The target was an mRNA-degrading endonuclease from Chloroflexota.

Target sequence: MTECPDRGDLITCYFGDTSGHEQSGYRRALVLSPIVINYPSHLAIVCPTTNQKRGYPFEVDIPEGLKVTGVILVNQLRTVDWSSRNVEIIDHLPKYELSKVQSLIAKLIF

Starting minibinder: SIEAIIKGLSDEDLTEYIMMQIIKRALRRRMRRKKGKKEDKEEDEKFIRFLERMIRVFRKKLREAS

Predicted structure:
Amino acid sequence: MTECPDRGDLITCYFGDTSGHEQSGYRRALVLSPIVINYPSHLAIVCPTTNQKRGYPFEVDIPEGLKVTGVILVNQLRTVDWSSRNVEIIDHLPKYELSKVQSLIAKLIF
Amino acid sequence: SIEAIIKGLSDEDLTEYIMMQIIKRALRRRMRRKKGKKEDKEEDEKFIRFLERMIRVFRKKLREAS
């Protein structure tokens, strides 16, 4: 049974592509939108993660000790339908790093 | 963001505003597709109206902070 993801959750999610088969597959991501939005909308806003750190300013380090490693790619946020995408919640990002992600989003947009 | 701080808005407030806009647009796209059930479209429409109210509240806070 799929639980509704909440802001700060680290998930695995199936990323299908209707136009490109090379980008499909399960990926790890950070949930940015809160459960009060996610539950009624059946959507969640997420940022993917990667183990390939490049040192770019839009990368936020994931702290040691979590089931997800690497960096969060803040410039690659996207919307997913969590109820139909086989979402699994596997860990939770601490508040400090979550605040850094939120600050970076605000700077990128404004 | 120095401008957001000067206006009295936190980065969390700005991010919340952005996320509400993103979700609203995604819901409108979903509503246009014929494959959605009528009940789902009515629920999406109700939630869009809720989001529009919250966006108006956010904009009012911005005006009061300036």

Every structure and binding outcome described here was computed, and none was measured.

## Design 1: R30→N

R30, on the binder's second helix, hydrogen-bonded to the backbone of target S41. With R30→N, the design ranked lower than the start, which remained the running best. The model could not place it reliably. Asparagine may have been too short to reach that backbone.

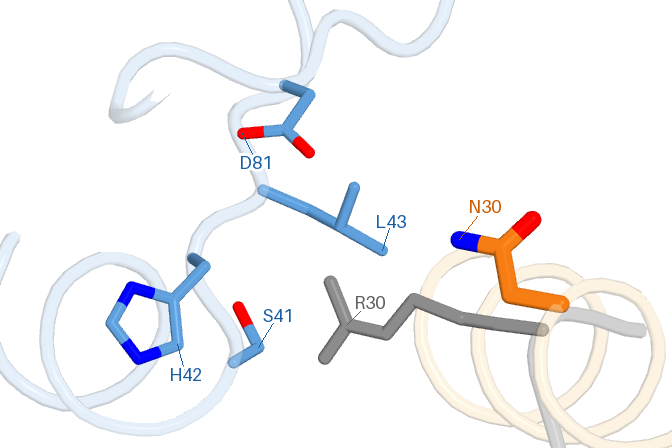
R30→N, with the old side chain gray, the new one orange, and target S41, H42, L43 and D81 blue. Throughout, dashed lines are the polar contacts of just the one model drawn; some don't hold up in repeat predictions, and the text doesn't count them.

## Design 2: L14→H

L14→H replaced a second-helix leucine that lay against target A106 and F110. The design was predicted to bind far more weakly, and its placement was uncertain. A polar ring probably suited this nonpolar patch poorly.

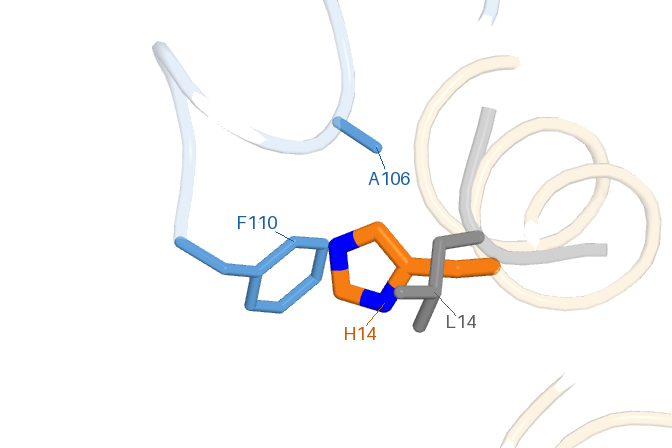
L14→H beside target A106 and F110.

## Design 3: R30→K and F47→V

R30→K changed the residue bonded to target S41, while F47→V removed a third-helix ring resting on target I37, P40 and S41. Together they were expected to reduce affinity. No dependable complex emerged, and either lysine's more limited hydrogen bonding or valine's smaller surface could have been responsible.

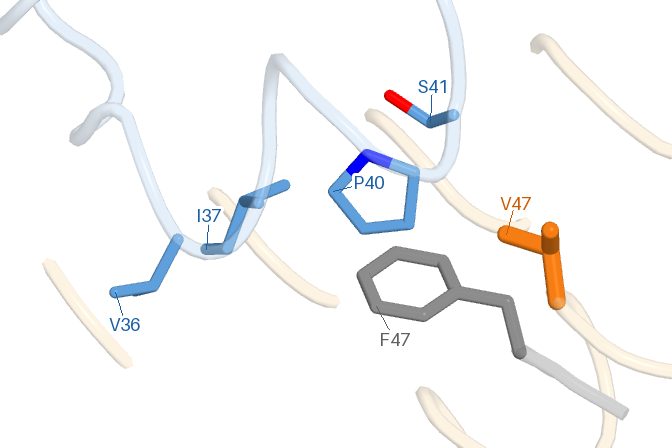
F47→V beside target V36, I37, P40 and S41.

## Design 4: I22→T

In the second helix, I22→T altered a side chain that touched target I45. This design ranked far lower and had no clear binding geometry. Threonine kept the branching but was smaller and carried a hydroxyl, probably spoiling a hydrophobic contact.

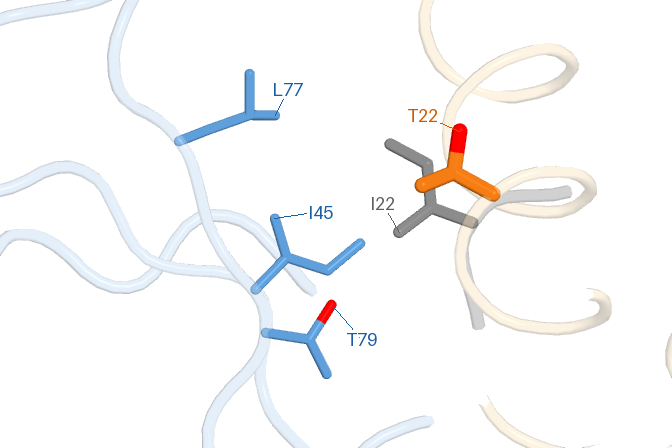
I22→T near target I45, L77 and T79.

## Design 5: D11→N

D11, early in the binder's second helix, hydrogen-bonded to target S103 and also touched A106. D11→N left predicted affinity about the same and was not kept. Asparagine lost the A106 contact but preserved the bond, suggesting that the negative charge was dispensable.

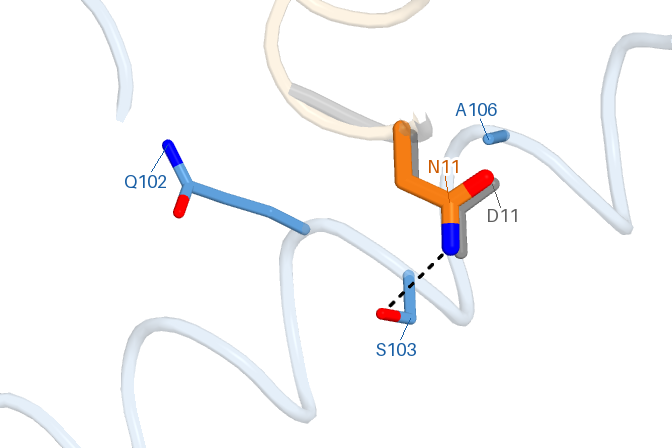
D11→N with target Q102, S103 and A106.

## Design 6: D11→L

D11→L gave the same partner of target S103 and A106 a hydrocarbon side chain. Weaker binding was predicted, and the new contacts could not be established. Unlike aspartate and asparagine, leucine had no side-chain group to bond with the serine, a plausible cause of the decline.

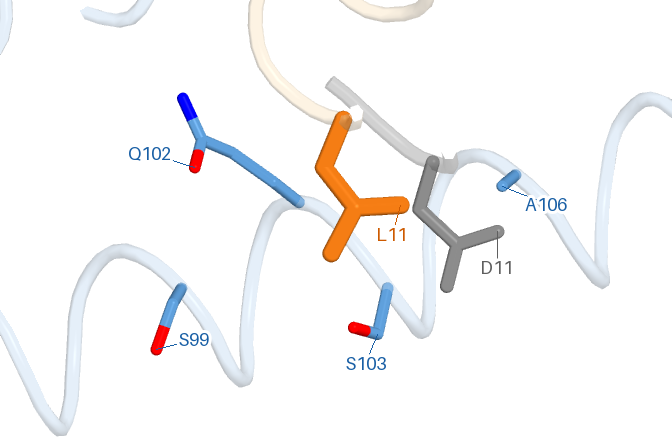
D11→L with target S99, Q102, S103 and A106.

## Design 7: R30→H

R30→H put a compact ring in place of the arginine that reached the backbone of target S41. The edit was expected to reduce affinity sharply. Although no trustworthy arrangement was found, the results for histidine and asparagine both suggested a need for arginine's length or charge.

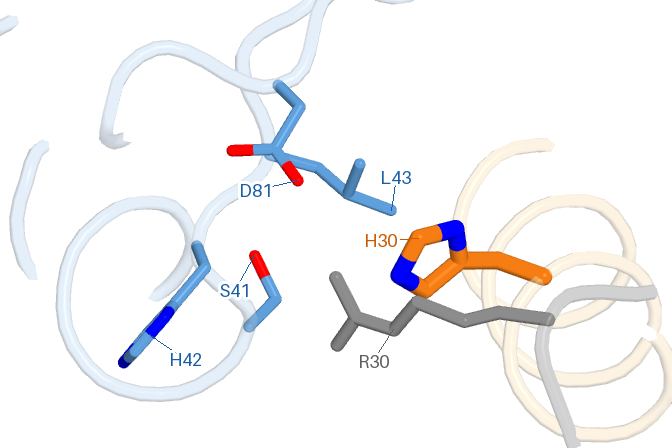
R30→H near target S41, H42, L43 and D81.

## Design 8: E16→R and F47→L

E16→R reversed a second-helix charge that formed a salt bridge with target R7, and F47→L shrank the side chain against target I37, P40 and S41. The pair ranked lower, with the binder's position unresolved. Repulsion between the arginines was plausible, but this design alone could not separate the edits.

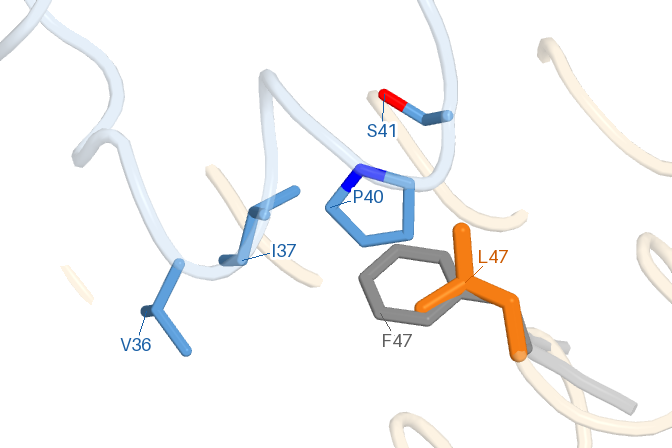
F47→L beside target V36, I37, P40 and S41.

## Design 9: I18→T

I18→T introduced a hydroxyl where the second helix met target I109 and F110. The binder was predicted to bind much more weakly and could not be positioned with confidence. As at binder position 22, threonine was probably too small and polar for its hydrophobic neighbors.

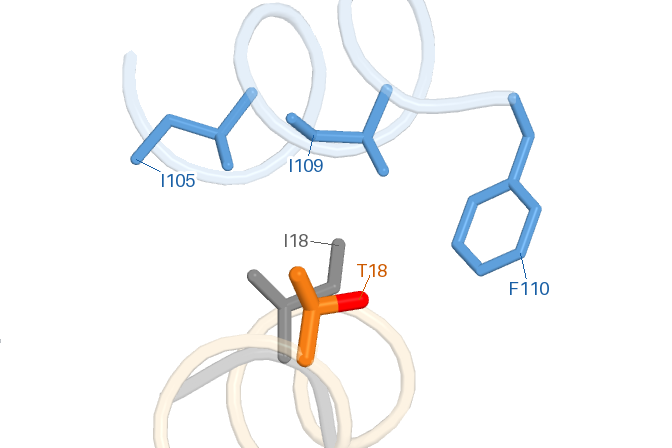
I18→T with target I105, I109 and F110.

## Design 10: F47→L

F47→L, now alone, replaced the ring that touched target I37, P40 and S41. It ranked about level with the start, still the running best. Leucine retained P40 and S41, binder M19 traded target S33 for I105, and binder I23 lost target L43. This tolerance pointed to E16→R as the likelier liability in design 8.

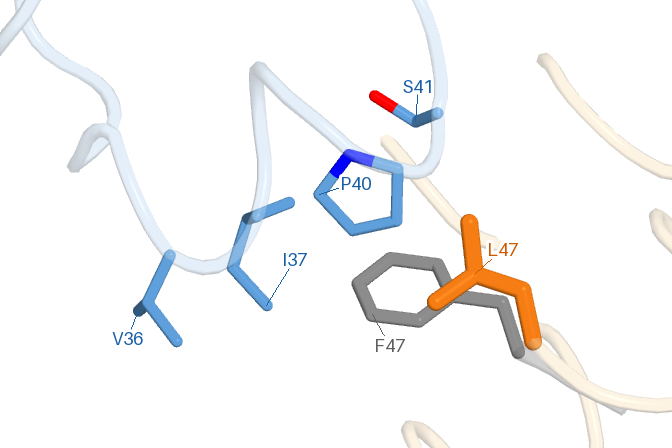
F47→L and target V36, I37, P40 and S41.

## Design 11: I2→H

I2→H changed a first-helix residue that had no consistent contact with the target. The edit was expected to enhance affinity, and the design became the running best. Histidine only grazed target F110, so the contacts did not explain the gain.

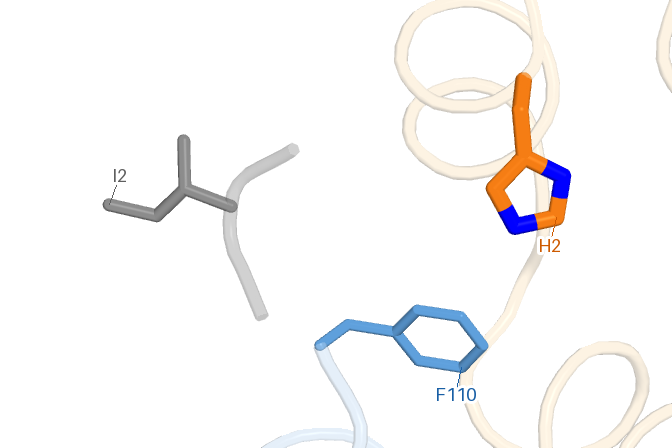
I2→H near target F110.

## Design 12: I18→L

In the running best, binder I18 touched target I109. I18→L made little difference to predicted binding and was not carried forward. Leucine reached both I109 and F110 of the target. Set beside the threonine result, this suggested that nonpolar bulk mattered more than branching.

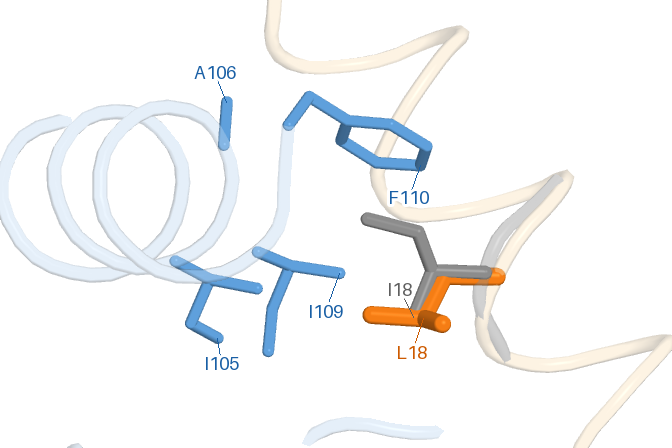
I18→L with target I105, A106, I109 and F110.

## Design 13: E43→R and F47→T

On the third helix, E43→R changed a residue with no lasting target contact, and F47→T replaced the ring against target I37, P40 and S41. The design was predicted to bind more tightly, and both edits joined the running best.

Binder R43 lay against target H42 and hydrogen-bonded to it. Binder T47 kept target P40 and S41 and bonded to the P40 backbone. Elsewhere, binder E12, M20 and R30 gained contacts with target Q102, I37 and L43, respectively. The new hydrogen bonds may have helped, but neither edit was tested alone.

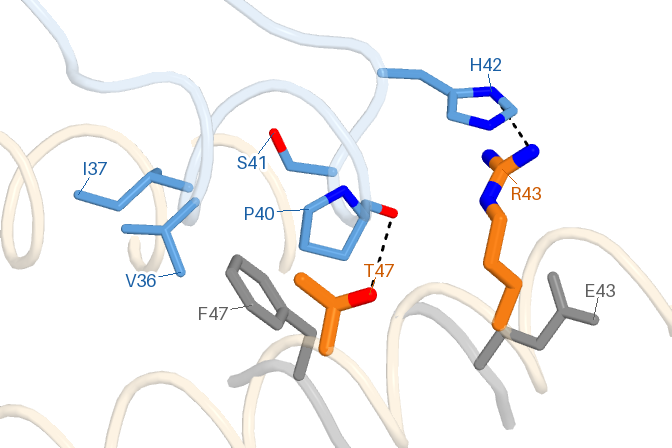
E43→R and F47→T with target I37, P40, S41 and H42.

## Design 14: R30→Y and T47→I

R30→Y removed an arginine that now bonded to the target's S41 backbone, touched L43 and formed a salt bridge with D81. T47→I replaced the threonine bonded to target P40. The combination ranked far lower and yielded no reliable complex. Tyrosine lacked the charge and isoleucine the hydroxyl, so either loss could have contributed.

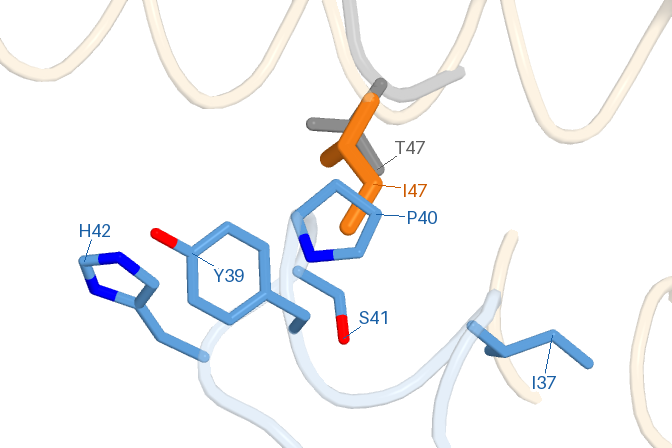
T47→I near target I37, Y39, P40, S41 and H42.

## Design 15: I6→V and R43→G

I6→V shortened a first-helix side chain against target F110, and R43→G removed the one bonded to target H42. Predicted affinity was essentially unchanged, and neither edit was kept. Valine still met F110, whereas glycine made no persistent contact. Binder E16 gained target P34, and binder R30 lost target L43. The H42 bond therefore seemed dispensable, unless the other changes compensated.

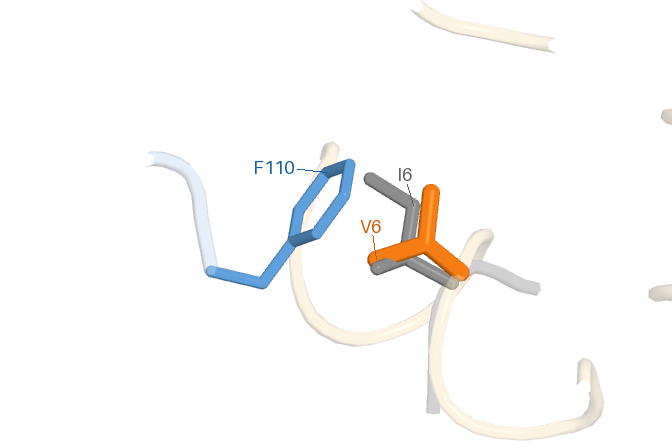
I6→V beside target F110.

## Design 16: F50→W

F50→W enlarged a third-helix ring that rested on target V36. The design ranked about the same and was set aside. Tryptophan reached target I37 as well, but that residue already had a partner in binder M20, perhaps leaving little to gain.

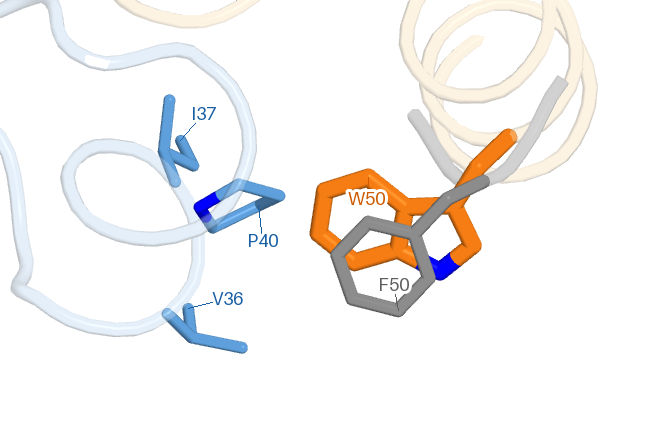
F50→W with target V36, I37 and P40.

## Design 17: I22→L

I22→L moved the branch point of the side chain facing target I45. Tighter binding was predicted, making this the running best. Leucine still touched I45, while binder D11, E12 and E16 gained target Q102, R7 and P34, respectively, and binder F50 lost target V36. Unlike threonine, leucine preserved the hydrophobic bulk, and its shape may have let the second helix settle more favorably.

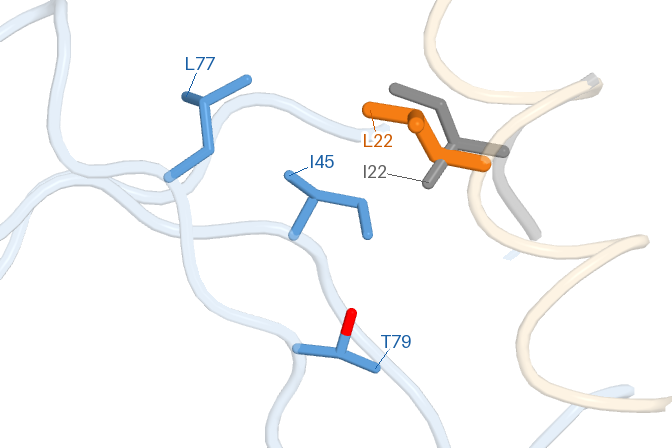
I22→L near target I45, L77 and T79.

## Design 18: I5→M

I5→M altered a first-helix residue without a regular partner on the target. Expected affinity scarcely moved, and the edit was not retained. Binder F50 regained target V36, but methionine found no stable contact either, probably because this position lay outside the interface.

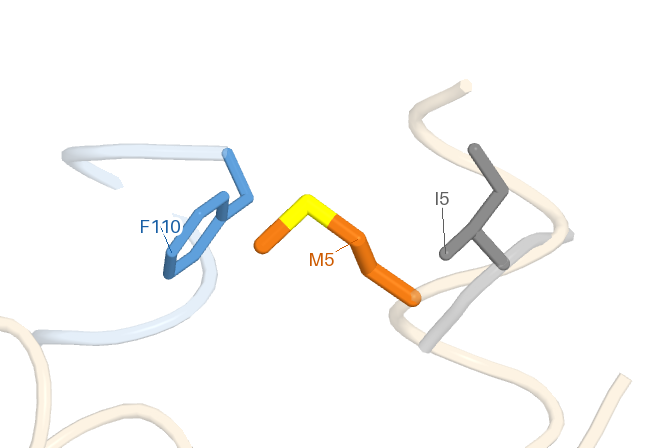
I5→M and target F110.

## The final design

Design 17 was the overall best. Carrying I2→H, I22→L, E43→R and F47→T, it ranked far higher than the start, and its interface was predicted with confidence.

Final sequence: SHEAIIKGLSDEDLTEYIMMQLIKRALRRRMRRKKGKKEDKERDEKTIRFLERMIRVFRKKLREAS

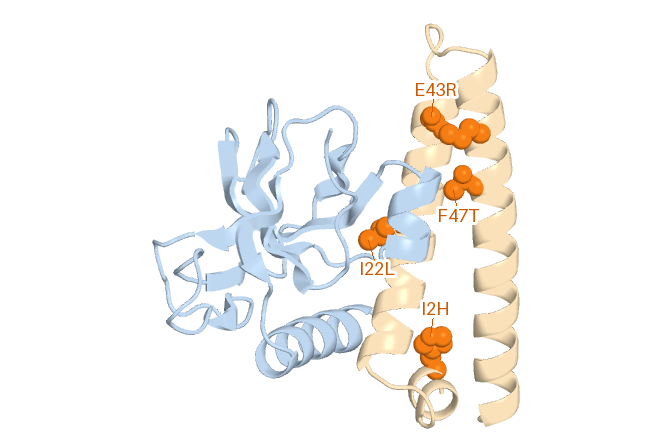
The final complex, with the target pale blue, the binder pale orange and the side chains that differ from the start as orange spheres.

## What the predictions favored

The binder's second helix carried most of the interface. The predictions favored sizable nonpolar side chains at binder positions 14, 18 and 22, facing target A106, I109, F110 and I45. Leucine matched isoleucine at 18 and surpassed it at 22. Binder M19, I23 and L27 extended this face but were never varied.

Around that core, the favored binder had a hydrogen-bonding residue at 11 for target S103, arginine at 30 for the target's S41 backbone and D81, and probably an acid at 16 for target R7. On the third helix, T47 was favored together with R43, although the arginine appeared replaceable. Histidine at binder position 2 helped for no evident reason.

The predictions argued against polar residues in the hydrophobic core, leucine at 11, shorter replacements for binder R30 and, less certainly, a positive charge opposite target R7.